How can a binder grip a helix crowded with both acids and bases while also suiting the hydrophobic side chains beside it? That is the problem posed by this site on a DUF2218 domain-containing protein from Actinomycetes. Every structure and binding outcome here comes from computation, not experiment.

The target sequence is: MTFVSEGTSATDRAERYGSQLVKHFTHKDLEGSWEDGRGFVRFSAGLASFTAAPDALRLRVEADSEEGVERLRDVVERHLVRFGTRDELTVTWSDSGSEN

The binder, a nanobody, starts as: QGQLVESGGGLVQPGGSLRLSCADAGSFFGISSMAWYRQAPGKERELVARIHLGGGTYYADFVKGRFTISRDNAKSTLYLQMNSLKPEDTAMYYCARSDPYSFDFKDYWGQGTRVTVSA

Modelled complex:
Amino acid sequence: MTFVSEGTSATDRAERYGSQLVKHFTHKDLEGSWEDGRGFVRFSAGLASFTAAPDALRLRVEADSEEGVERLRDVVERHLVRFGTRDELTVTWSDSGSEN
Amino acid sequence: QGQLVESGGGLVQPGGSLRLSCADAGSFFGISSMAWYRQAPGKERELVARIHLGGGTYYADFVKGRFTISRDNAKSTLYLQMNSLKPEDTAMYYCARSDPYSFDFKDYWGQGTRVTVSA
Repeated sequence: MTFVSEGTSATDRAERYGSQLVKHFTHKDLEGSWEDGRGFVRFSAGLASFTAAPDALRLRVEADSEEGVERLRDVVERHLVRFGTRDELTVTWSDSGSEN
Repeated sequence: QGQLVESGGGLVQPGGSLRLSCADAGSFFGISSMAWYRQAPGKERELVARIHLGGGTYYADFVKGRFTISRDNAKSTLYLQMNSLKPEDTAMYYCARSDPYSFDFKDYWGQGTRVTVSA
């Protein structure tokens, strides 16, 4: 059973922040890539993926438990907010839901 | 690294309320997400609630609206208001602080405060 949560961070620099976020984690030896406005990072708790839109960075986290999704939300949000301090980035998350 | 000190536990009847507090003397409180975990004897520690840096909250399903997590950054204190307590809530409750810069999902833990719910 896979649990999923989606997030949005308003910015006109989504490509920049998305690529920066993925490169940060891949530099720390996590599996991930960024290509053509889309990317992912594989954490021990699950998968985070990103899509750059003109007005937002869209985020998706998925794990095999609600707690795993919650840990992924926390890690991704903290890093994105830190990288986007000058733009005052925030993330709004949906409630998690299960997928079969 | 830093000290987390929980308080407010005790013995309470089913249906009762307790307010747990967690004082953090460390410098990371205002830039960390904070959480409450619990561990009943013979069971694994489980997440009860988290408050994110931006103020969003998460609650485990078993909470069912009975608990409220909050923080007071000026006092470097995390709270858990626990209402409608049930015998199954009996556990040691731990405060946890995330490392704001890590991605390895390891938290810093307090020593815990005991909550006992029994008739």

Numbering is sequential along each chain, with no antibody scheme. Residues belong to the binder unless marked as the target's. Each step mutates the parent sequence, meaning the best design so far, and is compared with it.

## Step 1

Problem: Y58 in CDR2 rests against target E70, while S98 in CDR3 grazes target D74 and R78. What do Y58R and S98W do together?

Solution: Computed binding goes down sharply. No reliable binding pose emerges, and the pair alone cannot show which mutation is responsible.

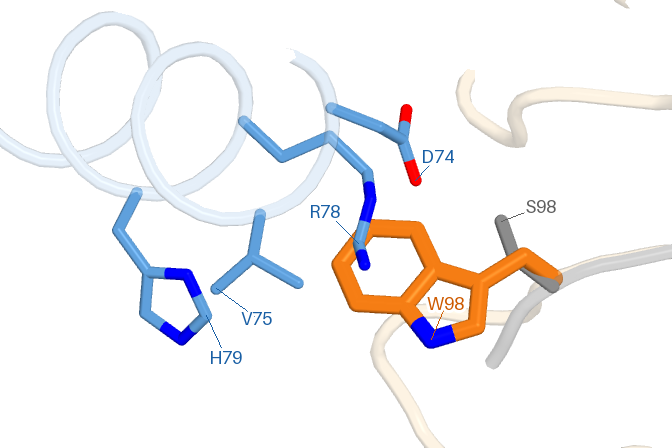
S98W overlaid on the parent pose, with the old side chain gray, the new one orange, and target D74, V75, R78 and H79 blue. Each close-up shows one of several predicted models, with close polar atoms joined by dashes; the text counts only contacts that most of the models share.

## Step 2

Problem: What if S98W alone enlarges that lightly touching serine?

Solution: The variant ranks far lower, with no dependable pose. Tryptophan is enough to do the damage, probably because there is little room here.

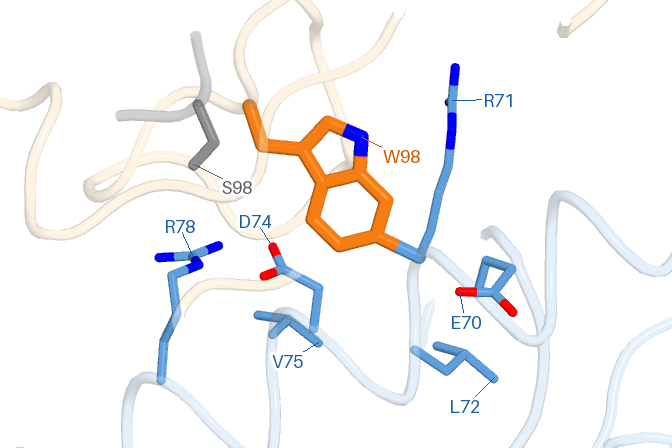
S98W near target D74, V75 and R78.

## Step 3

Problem: H52 in CDR2 hydrogen-bonds to target E70 and E77. How does H52M fare?

Solution: Predicted affinity decreases, and the pose is uncertain. Methionine's side chain cannot donate hydrogen bonds to these acids, which may explain the loss.

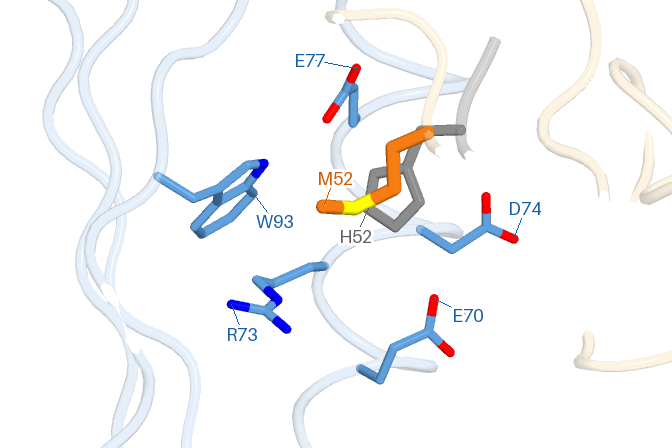
H52M with target E70, R73, D74 and E77.

## Step 4

Problem: R50 in CDR2 forms a salt bridge with target E70, which Y58 also touches, but lies near the positive target R71. What follows from R50E with Y58R?

Solution: Predicted binding is greatly reduced, with no clear pose. An acid facing target E70 could turn attraction into repulsion, though neither mutation is isolated.

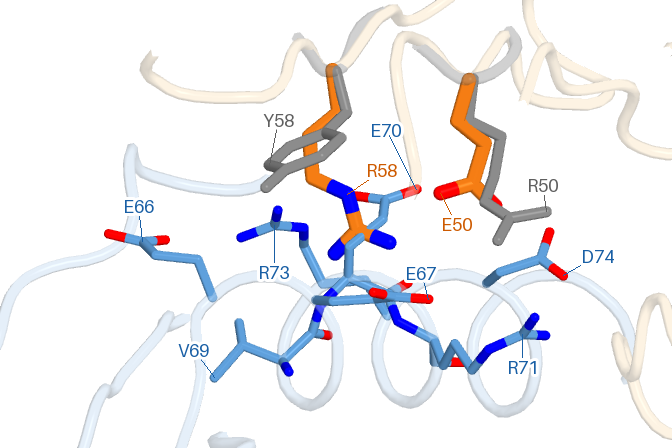
R50E and Y58R overlaid on the parent pose, near target E70, R71 and D74.

## Step 5

Problem: Can H52N stand in for histidine against target E70 and E77?

Solution: It ranks far lower and cannot be placed reliably. Polarity alone seems insufficient, perhaps because asparagine lacks histidine's reach and shape.

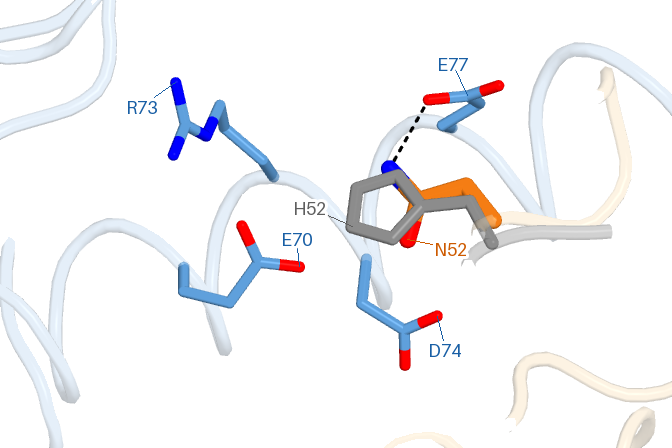
H52N beside target E70, R73, D74 and E77.

## Step 6

Problem: S33 in CDR1 hydrogen-bonds to target D74. What happens when S33Y puts the hydroxyl on a ring?

Solution: Predicted affinity decreases steeply, leaving no trustworthy pose. Tyrosine probably overfills a space that suits serine.

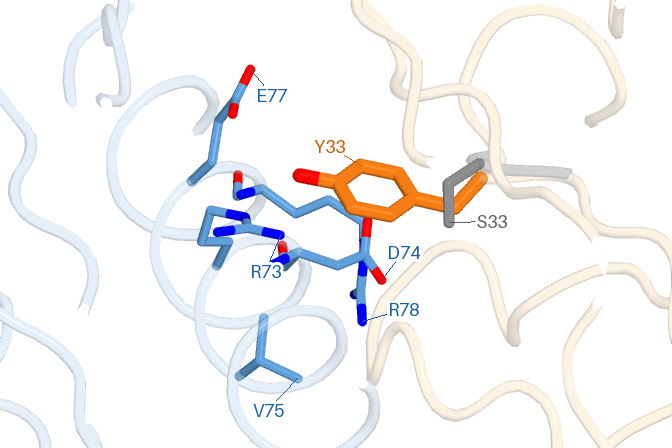
S33Y overlaid on the parent pose, near target D74, E77 and R78.

## Step 7

Problem: H52 meets target E70 and E77, while F103 in CDR3 nestles among target F25, K28, L30 and F43. How do H52Y and F103P perform?

Solution: The pair is far inferior by the score, and its pose is unresolved. Proline may cost aromatic packing and distort the loop, but either mutation could contribute.

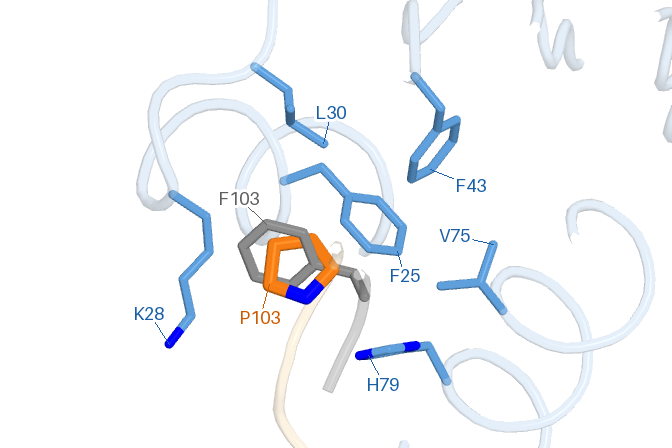
F103P among target F25, K28, L30 and F43.

## Step 8

Problem: Y58 touches target E70, and the backbone of P100 in CDR3 hydrogen-bonds to target R78. What comes of Y58K plus P100Y?

Solution: Computed binding goes down a long way. Without a credible pose, contacts cannot explain the result or divide the blame.

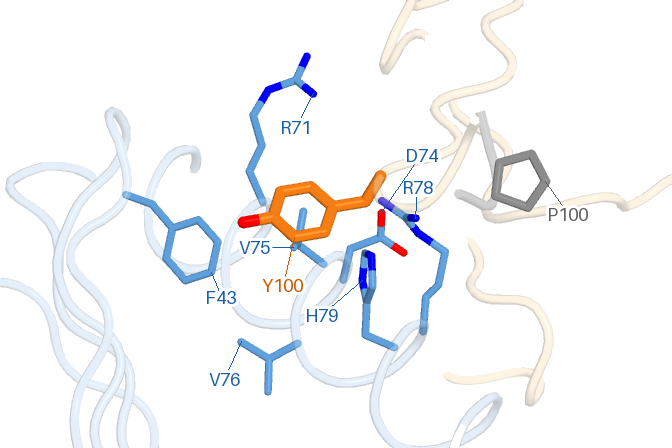
P100Y overlaid on the parent pose, near target V75, R78 and H79.

## Step 9

Problem: Y58G removes the ring lying against target E70. Which way does the ranking move?

Solution: The design ranks much lower, with no settled pose. Lost packing and a looser backbone are both plausible causes.

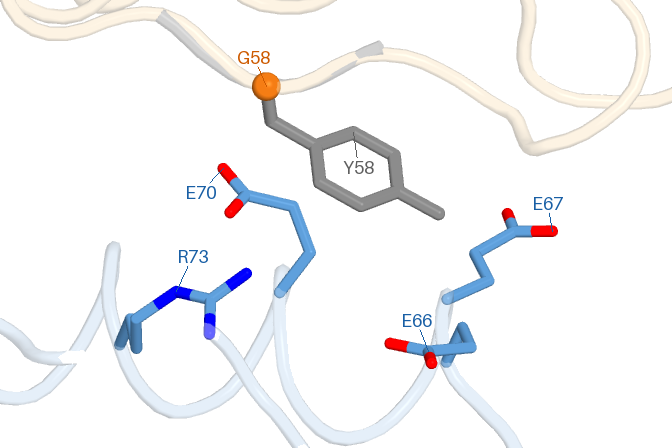
Y58G overlaid on the parent pose, near target E66 and E70.

## Step 10

Problem: P100 bonds to target R78 through its backbone. Does the side-chain swap P100K matter?

Solution: Predicted binding is reduced, and the placement is doubtful. Lysine may relax the loop while bringing positive charge toward the target's arginines.

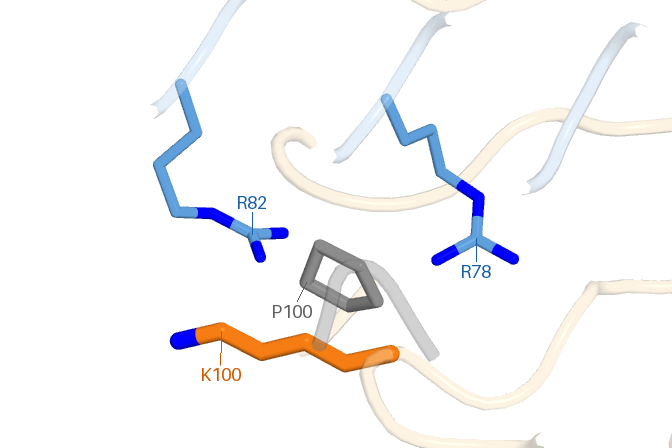
P100K with target R78 and R82.

## Step 11

Problem: How does H52Y alone suit histidine's partners, target E70 and E77?

Solution: Predicted affinity decreases, with no firm pose. As methionine, asparagine and tyrosine all trail histidine, its compact, hydrogen-bonding ring seems to matter.

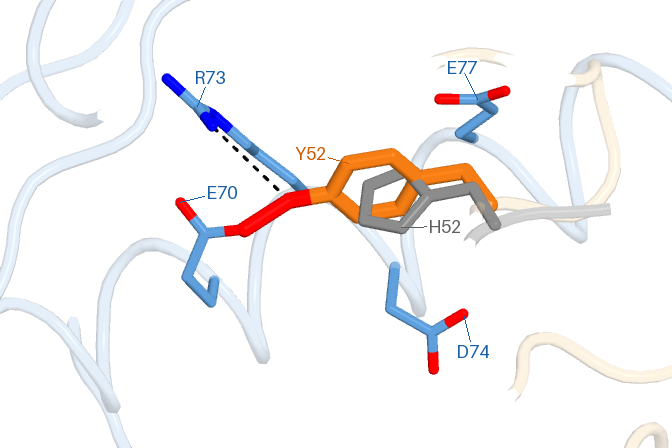
H52Y near target E70, R73, D74 and E77.

## Step 12

Problem: G56 in CDR2 makes no consistent target contact. What does G56F do?

Solution: Computed binding goes up, and G56F enters the parent sequence. The ring lies against target R73, W93, S94 and D95, probably burying additional surface. Neighbours adjust too: framework Y37 gains a hydrogen bond to target E67, while H52 loses one to target E77.

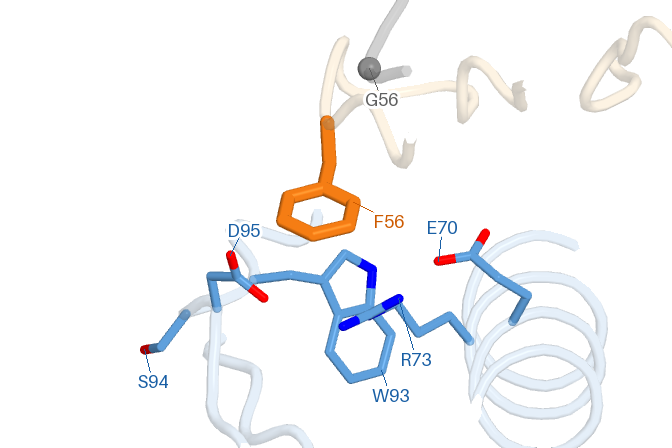
G56F with target R73, W93, S94 and D95.

## Step 13

Problem: F105 in CDR3 sits among target F43, A45, R71 and V75. What is the effect of F105A?

Solution: The variant is inferior by the score. Alanine only brushes target R71, and Y37 loses its hydrogen bond to that arginine. A largely hydrophobic pocket is presumably left unfilled.

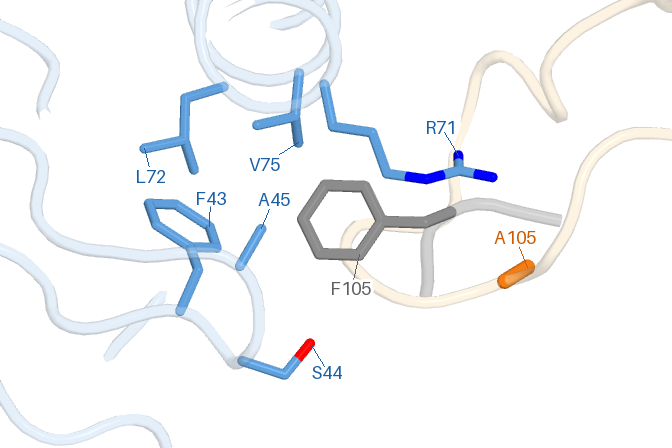
F105A among target F43, A45, R71 and V75.

## Step 14

Problem: Y58 now hydrogen-bonds to target E66 besides touching target E70, and D107 in CDR3 forms a salt bridge with target R71. What about Y58N with D107V?

Solution: Predicted binding is heavily reduced, with no convincing pose. Losing the ring, the charge or both could account for it.

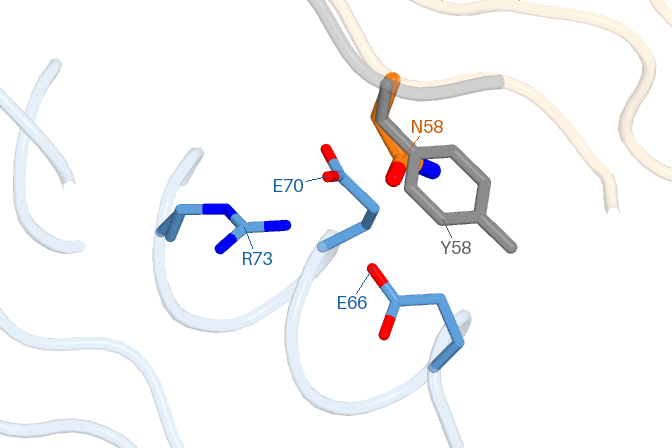
Y58N near target E66, E70 and R73.

## Step 15

Problem: F56 contacts target R73, W93, S94 and D95, a partly polar patch. How does F56S compare?

Solution: It ranks far lower. Serine hydrogen-bonds to target E77 but gives up the ring's contacts, suggesting that broad packing is worth more here than that bond.

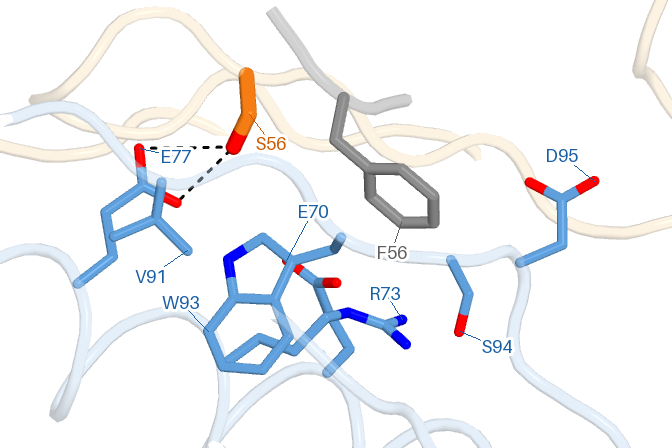
F56S with target R73, E77 and W93.

## Step 16

Problem: L53 in CDR2 leans on target E77, R78 and V81. Does moving its branch point with L53I change anything?

Solution: Predicted affinity increases, and L53I is carried forward. Isoleucine touches the same residues, so the contacts do not explain the gain.

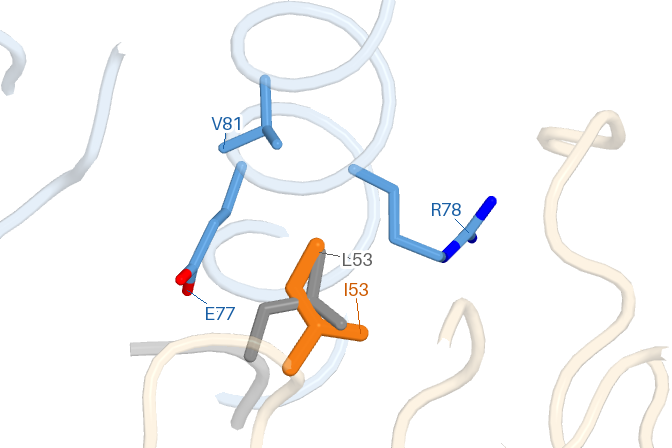
L53I beside target E77, R78 and V81.

## Step 17

Problem: The backbone of G54 in CDR2 hydrogen-bonds to target E77. What does G54Y bring?

Solution: Computed binding goes down. Tyrosine reaches target V81 and T90, but I53 loses its packing against target E77 and V81. The ring appears to displace its neighbour.

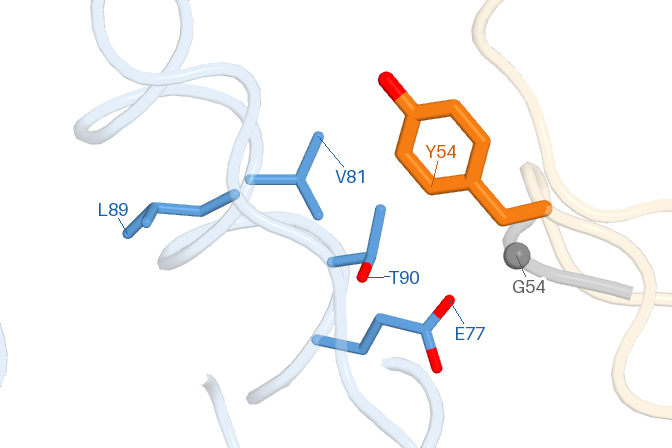
G54Y with target E77, V81 and T90.

## Step 18

Problem: S33 still hydrogen-bonds to target D74. How does a flexible replacement, S33M, fare?

Solution: It is far inferior by the score. Methionine presses against target R71 and D74 without serine's bond, and hydrogen bonds from Y37 to target E67 and from the F105 backbone to target R71 disappear. Although R50 gains a salt bridge to target E67, position 33 again seems to need a small residue.

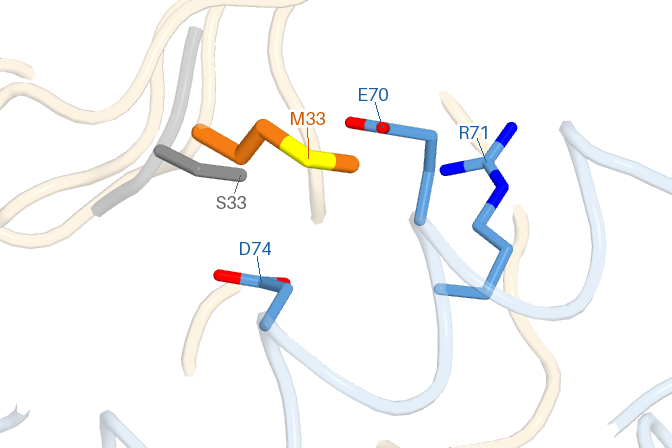
S33M near target E70, R71 and D74.

## Step 19

Problem: In CDR3, the D99 backbone bonds to target R78, and F103 contacts target F25, K28, L30 and F43. What results from D99G with F103Y?

Solution: Predicted binding is improved, and both mutations are kept. G99 retains the backbone bond, although P100 loses its own, and Y103 keeps the ring's partners except target F43. Glycine may ease the loop's shape, or tyrosine may suit a partly exposed position, but neither can be credited alone.

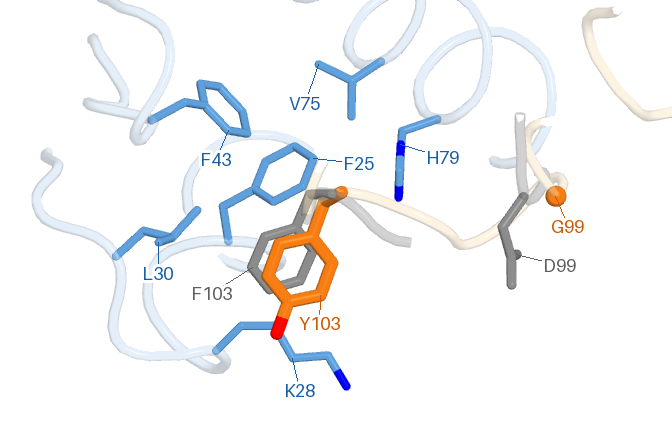
F103Y and D99G, with target F25, K28, L30 and F43.

## What the predictions favor

The best design carries L53I, G56F, D99G and F103Y, ranks far higher than the start, and has a confidently modelled interface.

Its sequence is: QGQLVESGGGLVQPGGSLRLSCADAGSFFGISSMAWYRQAPGKERELVARIHIGGFTYYADFVKGRFTISRDNAKSTLYLQMNSLKPEDTAMYYCARSGPYSYDFKDYWGQGTRVTVSA

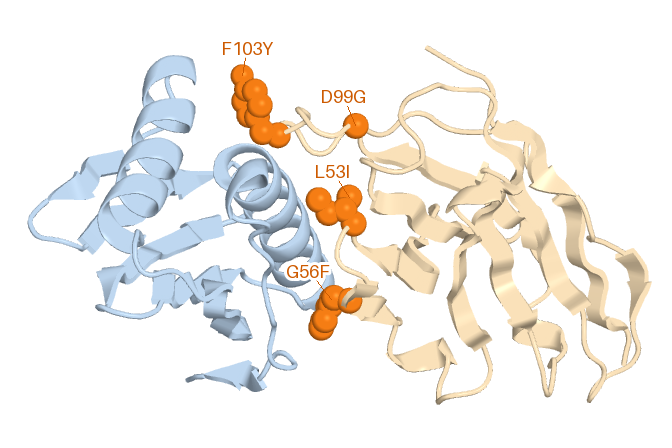
The final complex, with the target pale blue, the binder pale orange and side chains that differ from the start as orange spheres.

Along the charged helix, the predictions favor closely fitted polar partners: a small serine at 33 for target D74, histidine at 52 for target E70 and E77, and probably arginine at 50 for target E70.

Around these, they favor broad packing: phenylalanine at 56 against target R73 and W93, tyrosine at 58 against target E70, and isoleucine at 53 against target R78 and V81. In CDR3, they favor phenylalanine at 105 beside target F43 and V75, and an aromatic ring at 103 beside target F25 and L30, with tyrosine supported only in combination with G99.

They disfavor bulk at 33, 54 and 98, lysine at 100, the tested replacements for H52, and trimming away the rings at 56, 58 or 105.